# Substitutions in a minibinder against an MmcQ/YjbR family protein

The target was an MmcQ/YjbR family DNA-binding protein from Actinomycetes.

Target sequence: MVTGDDVREIVSGLPRAYEALVRDRAKFRVGRIVFLSLSPDETVMGFGYPKEEREALVAGEPDKFMMPIPSDMRYQWVRARLSALDYEELRELIVDSWRMCVPKKVWAEYLEKNPS

Starting minibinder sequence: SELLEKLLDLVDEEGYISPEKVEKVSKNPDYLIIAVTFLEELRKGATFAEAVDAAQKALPGMTPLQIVDAVQDIFVAQFDEEVEDYLEELKNQ

This is the structural model for those sequences.
Amino acid sequence: MVTGDDVREIVSGLPRAYEALVRDRAKFRVGRIVFLSLSPDETVMGFGYPKEEREALVAGEPDKFMMPIPSDMRYQWVRARLSALDYEELRELIVDSWRMCVPKKVWAEYLEKNPS
Amino acid sequence: SELLEKLLDLVDEEGYISPEKVEKVSKNPDYLIIAVTFLEELRKGATFAEAVDAAQKALPGMTPLQIVDAVQDIFVAQFDEEVEDYLEELKNQ
Repeated sequence: MVTGDDVREIVSGLPRAYEALVRDRAKFRVGRIVFLSLSPDETVMGFGYPKEEREALVAGEPDKFMMPIPSDMRYQWVRARLSALDYEELRELIVDSWRMCVPKKVWAEYLEKNPS
Repeated sequence: SELLEKLLDLVDEEGYISPEKVEKVSKNPDYLIIAVTFLEELRKGATFAEAVDAAQKALPGMTPLQIVDAVQDIFVAQFDEEVEDYLEELKNQ
């Protein structure tokens, strides 16, 4: 079972990424973009995901993924239950969300130094 | 076009827009203007509201809500809580 500590470990290795505590929860940003968030009890992770694909993702694995809360439906966003993820899945979700927020040179260099 | 070249330079420097989304943006003149305007304003440290105002001046036929909707279709992930505050202010007008 993965935790918020695993999330922070992974994010700490991502160029330009940083954590901010906003009200009652952790948010992870690149500049002004929030690419990852944790629920206050750190059991649910929100992350960037294409709006066009998220319904299929949720329908395919509804025990693992959830649609965003109503106020987040407008964003390219989806949620996952940390208890349903293993570490490799967690890393893939985080890195994929982050790479969409940074220039290709940045994420390509990261992936070259950190092969899966 | 000059705007497309500018967009590509801004994305190469700042990111925030996926390669697939850049293609869609390049085919929509309004999206192209919004993307370039937002990247320039955010780079300067403008607030979200200031960036919306700049885009509206460039596209006077669009409402602030239409610009926000386009921004969220163009950019991956979320902007900070500034978007929620801005949308709440619009509801109260």

All structures and binding effects were computed rather than measured, and may be mistaken.

## The binder's 75–79 loop and helices 1 and 6

With E13W + Q78V, the predicted interaction was severely undermined relative to the starting design. Binder Gln78 had formed a backbone hydrogen bond with target Val34 and rested against target Tyr75 and Trp77, whereas binder Glu13 was peripheral. The mutant could not be placed reliably on the target. A short, branched valine may have fitted the loop poorly, but the bulky tryptophan could also have been responsible.

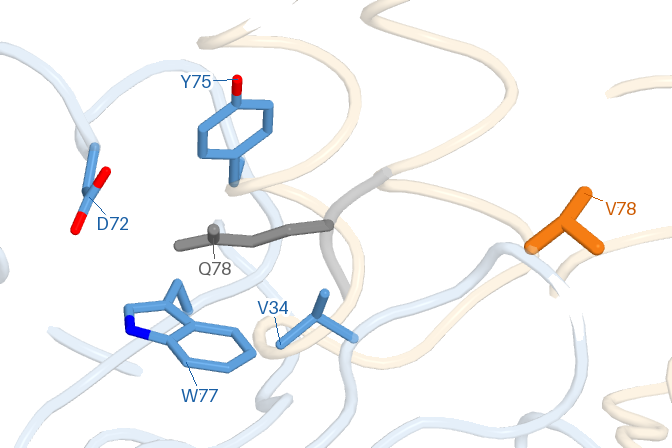
Q78V overlaid on the earlier design's pose near target Val34, Tyr75 and Trp77, with the old side chain gray, the new one orange and target residues blue. Throughout, dashed lines are the polar contacts of just the one model drawn; the description keeps to bonds found in a majority of the models.

D12L + A77L + E82P was read as a probable loss in predicted affinity. Binder Ala77 had sat against target Trp77, and binder Glu82 had formed a salt bridge with target Arg32. No dependable complex emerged. Leucine may have crowded the alanine's site, while proline removed a charge and could have distorted helix 6.

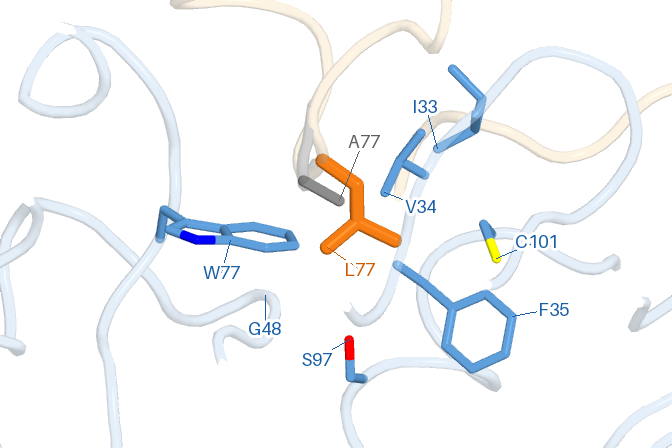
A77L among target Ile33, Val34, Phe35 and Trp77.

The mutant F75S + D80S was classified as affinity-reducing in the predictions. Binder Asp80 had paired with target Arg29 and lain against target Val34, while binder Phe75 only grazed target Gln76. The mutant's placement was uncertain, and either the missing charge or the loss of aromatic support for the loop might have explained the decline.

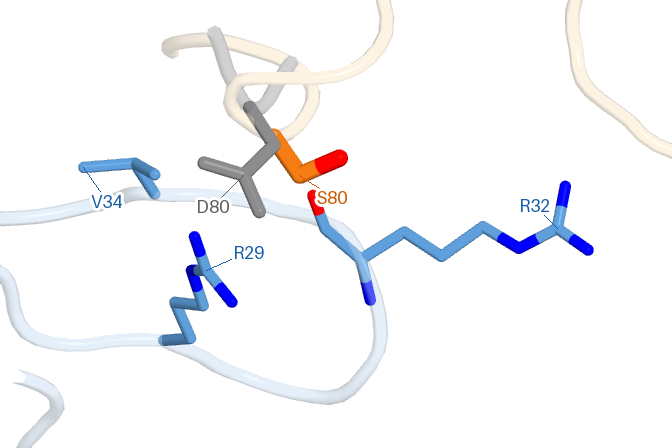
D80S beside target Arg29, Arg32 and Val34.

Computed against the current lead, still the starting design, D12Q + E82R + E84Q was strongly negative for binding. Binder Glu82 and Glu84 had formed salt bridges with target Arg32 and Arg74, respectively, and Glu84 had also hydrogen-bonded to target Tyr75. No reliable geometry was obtained, but removing acids and adding an arginine plausibly worked against this basic surface.

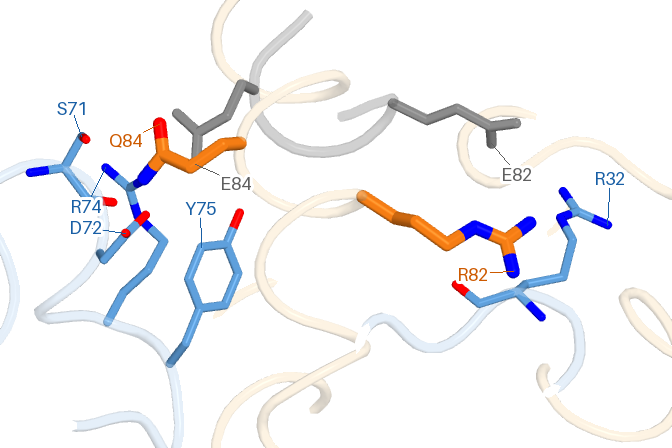
E84Q and E82R overlaid on the earlier design's pose, with target Arg32, Arg74 and Tyr75.

The predicted effect of V11Y + E84L on binding was highly detrimental. Leucine could not reproduce the polar bonds from binder Glu84 to target Arg74 and Tyr75, and tyrosine added bulk where binder Val11 had just reached target Pro103. Without a trustworthy model of the complex, neither explanation could be preferred.

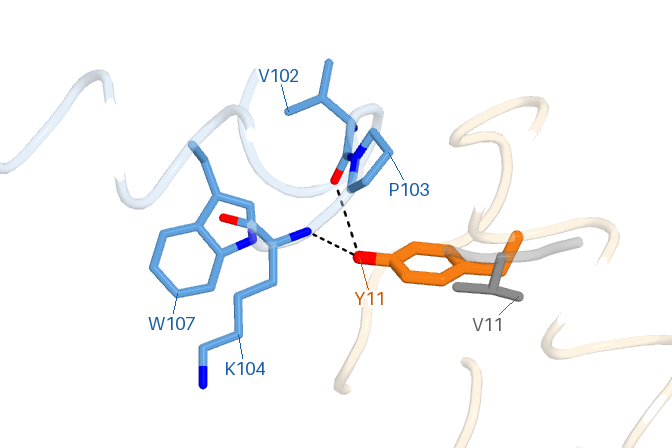
V11Y near target Val102, Pro103, Lys104 and Trp107.

If E14D + T47S + Q78Y + E84D was introduced, binding was expected to be much poorer. Binder Glu14 and Thr47 had made only marginal contacts, whereas binder Gln78 and Glu84 had both engaged target Tyr75. Enlarging one of these and shortening the other might have disrupted that region, although the mutant's position remained unresolved.

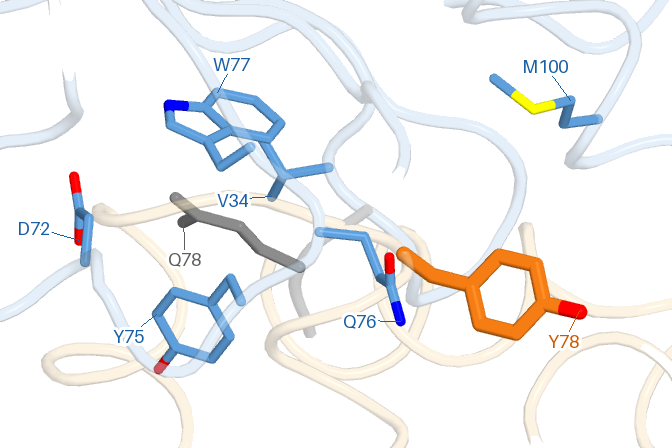
Q78Y overlaid on the earlier design's pose, with target Val34, Tyr75 and Trp77.

## Around target Arg32, Ile33 and Tyr75

Owing to N28R + F79L, the modelled interaction was reinforced, and this mutant became the current lead. Binder Leu79 lay against target Ile33 as the phenylalanine had, suggesting that an aromatic ring was unnecessary there. Binder position 28 made no persistent target contact before or after. Elsewhere, binder Asp73 gained a salt bridge with target Lys51. Neither substitution could be credited alone.

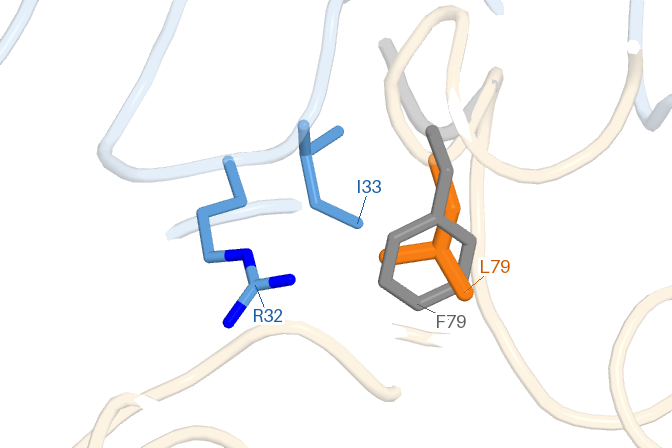
F79L beside target Arg32 and Ile33.

For Y16D + L42D + Q78Y + E84D, the prediction pointed to a loss in affinity. Binder Asp16 retained contact with target Ile33 and Cys101 but lacked the tyrosine's packing against target Val30 and its hydrogen bond to the target Arg32 backbone. Binder Tyr78 made only glancing contacts, and the backbone bond to target Val34 passed to binder Ala77. Binder Asp84 still paired with target Arg74 but lost the hydrogen bond to target Tyr75. A new salt bridge from binder Asp42 to target Arg32 apparently did not compensate.

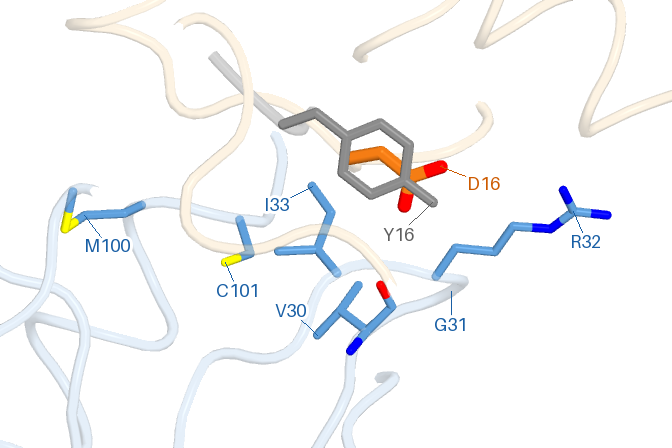
Y16D with target Val30, Arg32, Ile33 and Cys101.

G15F + Q78Y + E81D + E84D was classed as strongly reducing predicted affinity. Binder Gly15 had skirted target Cys101, Val102 and Pro103, where a phenyl ring may have lacked room. In the current lead, binder Glu81 reached target Val22, Arg23 and Lys27, so shortening it along with binder Glu84 could also have been costly. No reliable complex was available to check either inference.

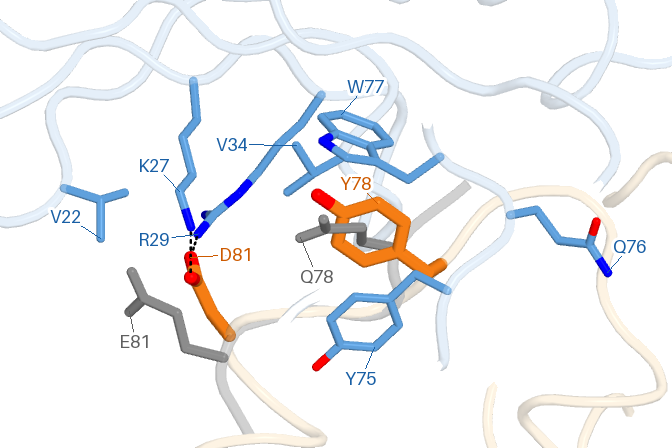
Q78Y and E81D with target Val22, Lys27, Arg29 and Tyr75.

Compared with the current lead, G61N + L79M + E84D was computed to be negative for binding. The local contacts explained little: binder Met79 still met target Ile33, Asp84 kept its bonds to target Arg74 and Tyr75, and position 61 had no lasting partner. However, binder Asp84 lay near target Asp72, a possible source of repulsion. More distant bonds also disappeared, including those from binder Tyr16 to target Arg32 and from binder Asp73 to target Lys51.

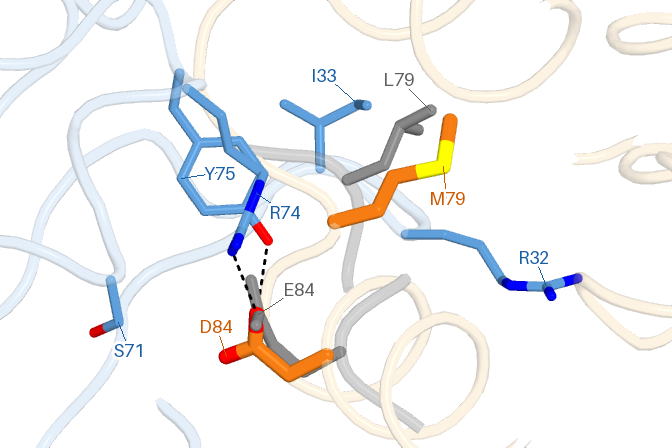
E84D and L79M with target Ile33, Arg74 and Tyr75.

The effect of D12E + Q78Y + E81D on predicted binding was favorable, and all three substitutions were carried forward. Binder Tyr78 exchanged the glutamine's contacts for packing against target Ile33, which binder Phe75 also came to meet. Binder Val76 gained a backbone hydrogen bond with target Gln76 and contact with target Trp77. Binder Glu12 stayed peripheral, and Asp81 lost the glutamate's salt bridges, so the rearranged loop seemed the likeliest source of the gain. Every earlier mutant containing Q78Y had also carried E84D and other substitutions, suggesting that the tyrosine's context mattered.

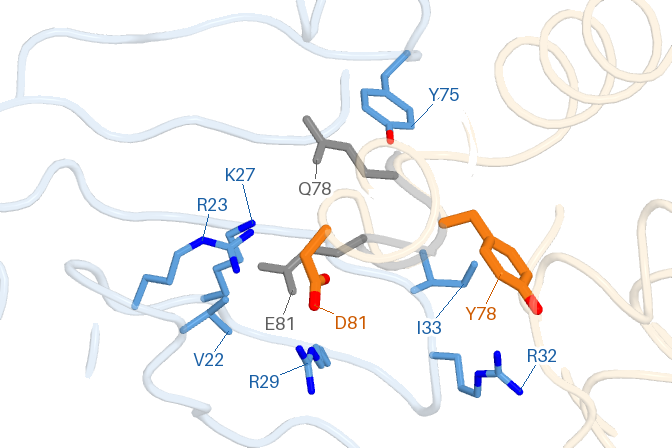
Q78Y and E81D with target Arg23, Arg29, Ile33 and Tyr75.

With E20V + D73G + V76L + L79H in place, binding was predicted to be far poorer. Binder Asp73 had hydrogen-bonded to target Gln76, binder Val76 had nestled among target Trp77, Met100 and Cys101, and binder Leu79 had lain along target Arg29 and Arg32. The mutant found no well-defined position. Leucine may have overfilled the valine's site, and glycine may have loosened helix 5, but the individual effects were inseparable.

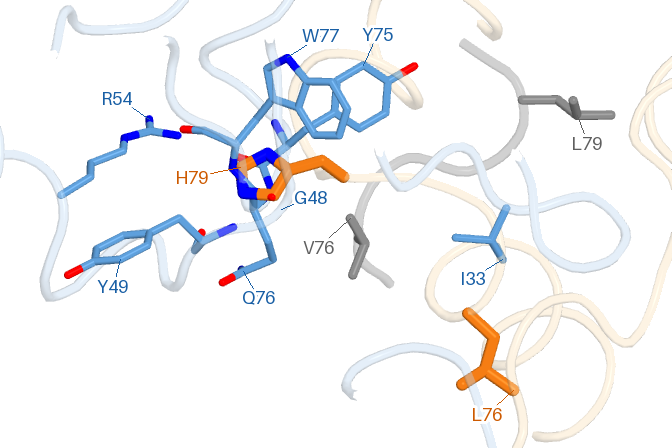
V76L and L79H overlaid on the earlier design's pose, with target Ile33, Gln76 and Trp77.

## Binder position 16 and the flanking contacts

As a result of Y16G + K21Q + L42N, the computed interaction was greatly weakened. Binder Gly16 kept the backbone bond with target Cys101 but had no side chain to cover target Val30 and Ile33. Binder Gln21 lost the lysine's salt bridge to target Glu52, and binder Asn42 scarcely reached target Arg32, against which the leucine had rested. Lost nonpolar packing and lost charge pairing could both have contributed.

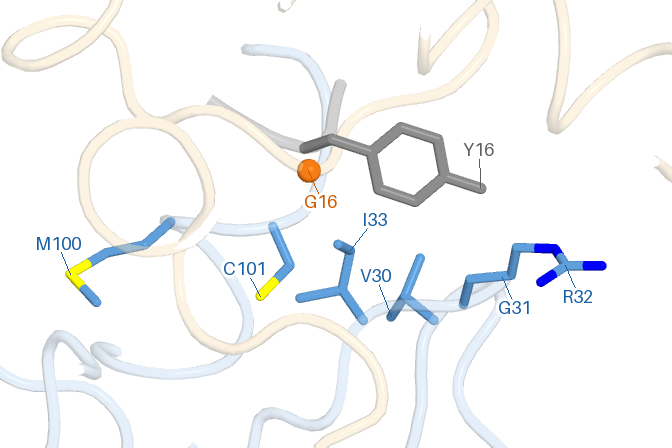
Y16G with target Val30, Ile33 and Cys101.

The reading for E13W + Y16V + L42A + V83W was a large predicted loss in affinity. Smaller side chains replaced binder Tyr16 and Leu42, which had covered target Val30, Arg32 and Ile33, while tryptophans entered lightly engaged sites near target Pro103 and Tyr75. The complex could not be modelled with confidence, leaving both gaps and crowding as possible causes.

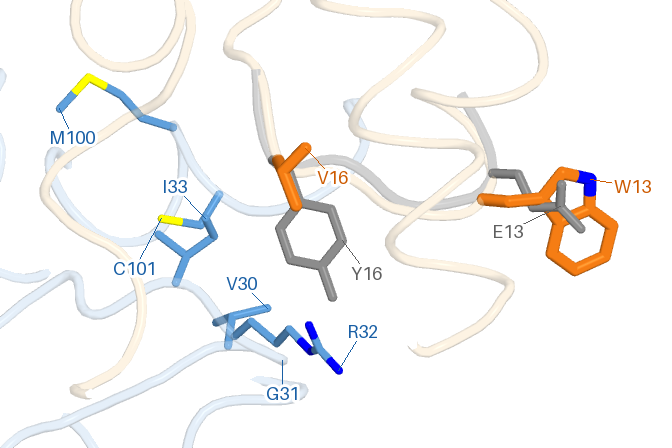
Y16V and E13W with target Val30, Arg32, Ile33 and Cys101.

The predictions classified E14D + L42N + Q72G + E89R as strongly affinity-enhancing, and it became the current lead. Binder Gly72 gave up the glutamine's close contact with target Arg74 and Tyr75, while binder Val68 came to rest against that arginine. Binder Val76 reached target Ile33, and binder Tyr16 regained its bond to the target Arg32 backbone, although it left target Val30. Removing the glutamine side chain may have let helix 5 settle closer, but Q72G was never tested alone. Binder Asp14 and Asn42 only brushed the target, and Arg89 had no regular partner, so the contacts did not fully explain the size of the gain.

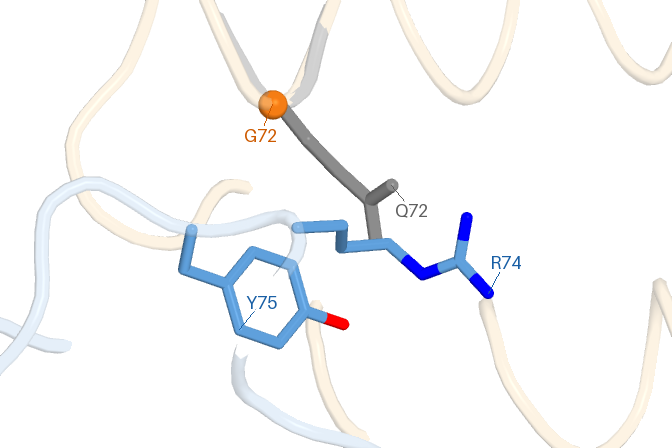
Q72G beside target Arg74 and Tyr75.

Against this lead, the computed outcome of Y16Q + A46Y + L87D was strongly negative for binding. Binder Gln16 still met target Ile33 but lost the hydrogen bonds to target Arg32 and Cys101. The backbones of binder residues 46 and 79 also lost their bonds to target Arg32. Binder Asp87 gained a salt bridge with target Arg74, but this apparently could not offset the disrupted hydrogen bonding, and the current lead was retained.

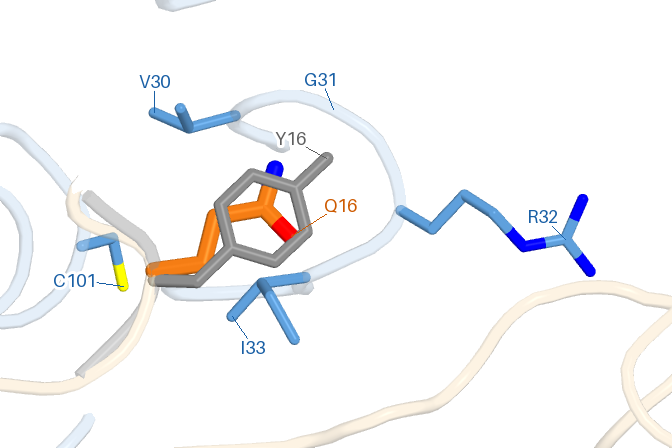
Y16Q with target Val30, Arg32, Ile33 and Cys101.

## The assembled interface

The best design overall carried D12E + E14D + N28R + L42N + Q72G + Q78Y + F79L + E81D + E89R. It was predicted to bind far better than the starting design, through a confidently modelled interface.

Final sequence: SELLEKLLDLVEEDGYISPEKVEKVSKRPDYLIIAVTFLEENRKGATFAEAVDAAQKALPGMTPLQIVDAVGDIFVAYLDDEVEDYLERLKNQ

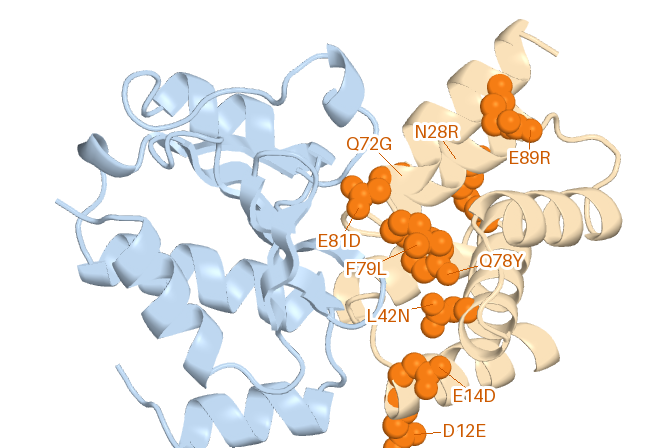
The whole final complex, with the target pale blue, the binder pale orange and side chains that differ from the start shown as orange spheres.

Because substitutions always came in groups, the preference at each position remained an inference. The predictions favored a largely nonpolar binder loop of Phe75, Val76, Ala77, Tyr78 and Leu79. Its side chains covered target Arg32, Ile33, Val34, Trp77 and Met100, while its backbone hydrogen-bonded to target Arg32, Val34 and Gln76. They also favored tyrosine at binder position 16, which combined packing with hydrogen bonding; every mutant that replaced it fared worse. Glycine at binder position 72 accompanied the largest gain.

Around this core, the predictions favored complementary charges. Binder Asp69 and Asp73 paired with target Arg74 and Lys51, binder Asp80 and Asp81 engaged the patch formed by target Lys27 and Arg29, and binder Lys21 and Lys24 met target Glu52. Binder Glu84 was not among the main final contacts, yet every mutant that altered it, even to aspartate, was predicted to bind less well.

The changes to avoid, on this evidence, were enlarging binder Val76 or Ala77, placing bulky aromatics at binder positions 11, 13 or 15, removing the acids facing the target's basic residues, and trading established packing and hydrogen bonds for an added salt bridge.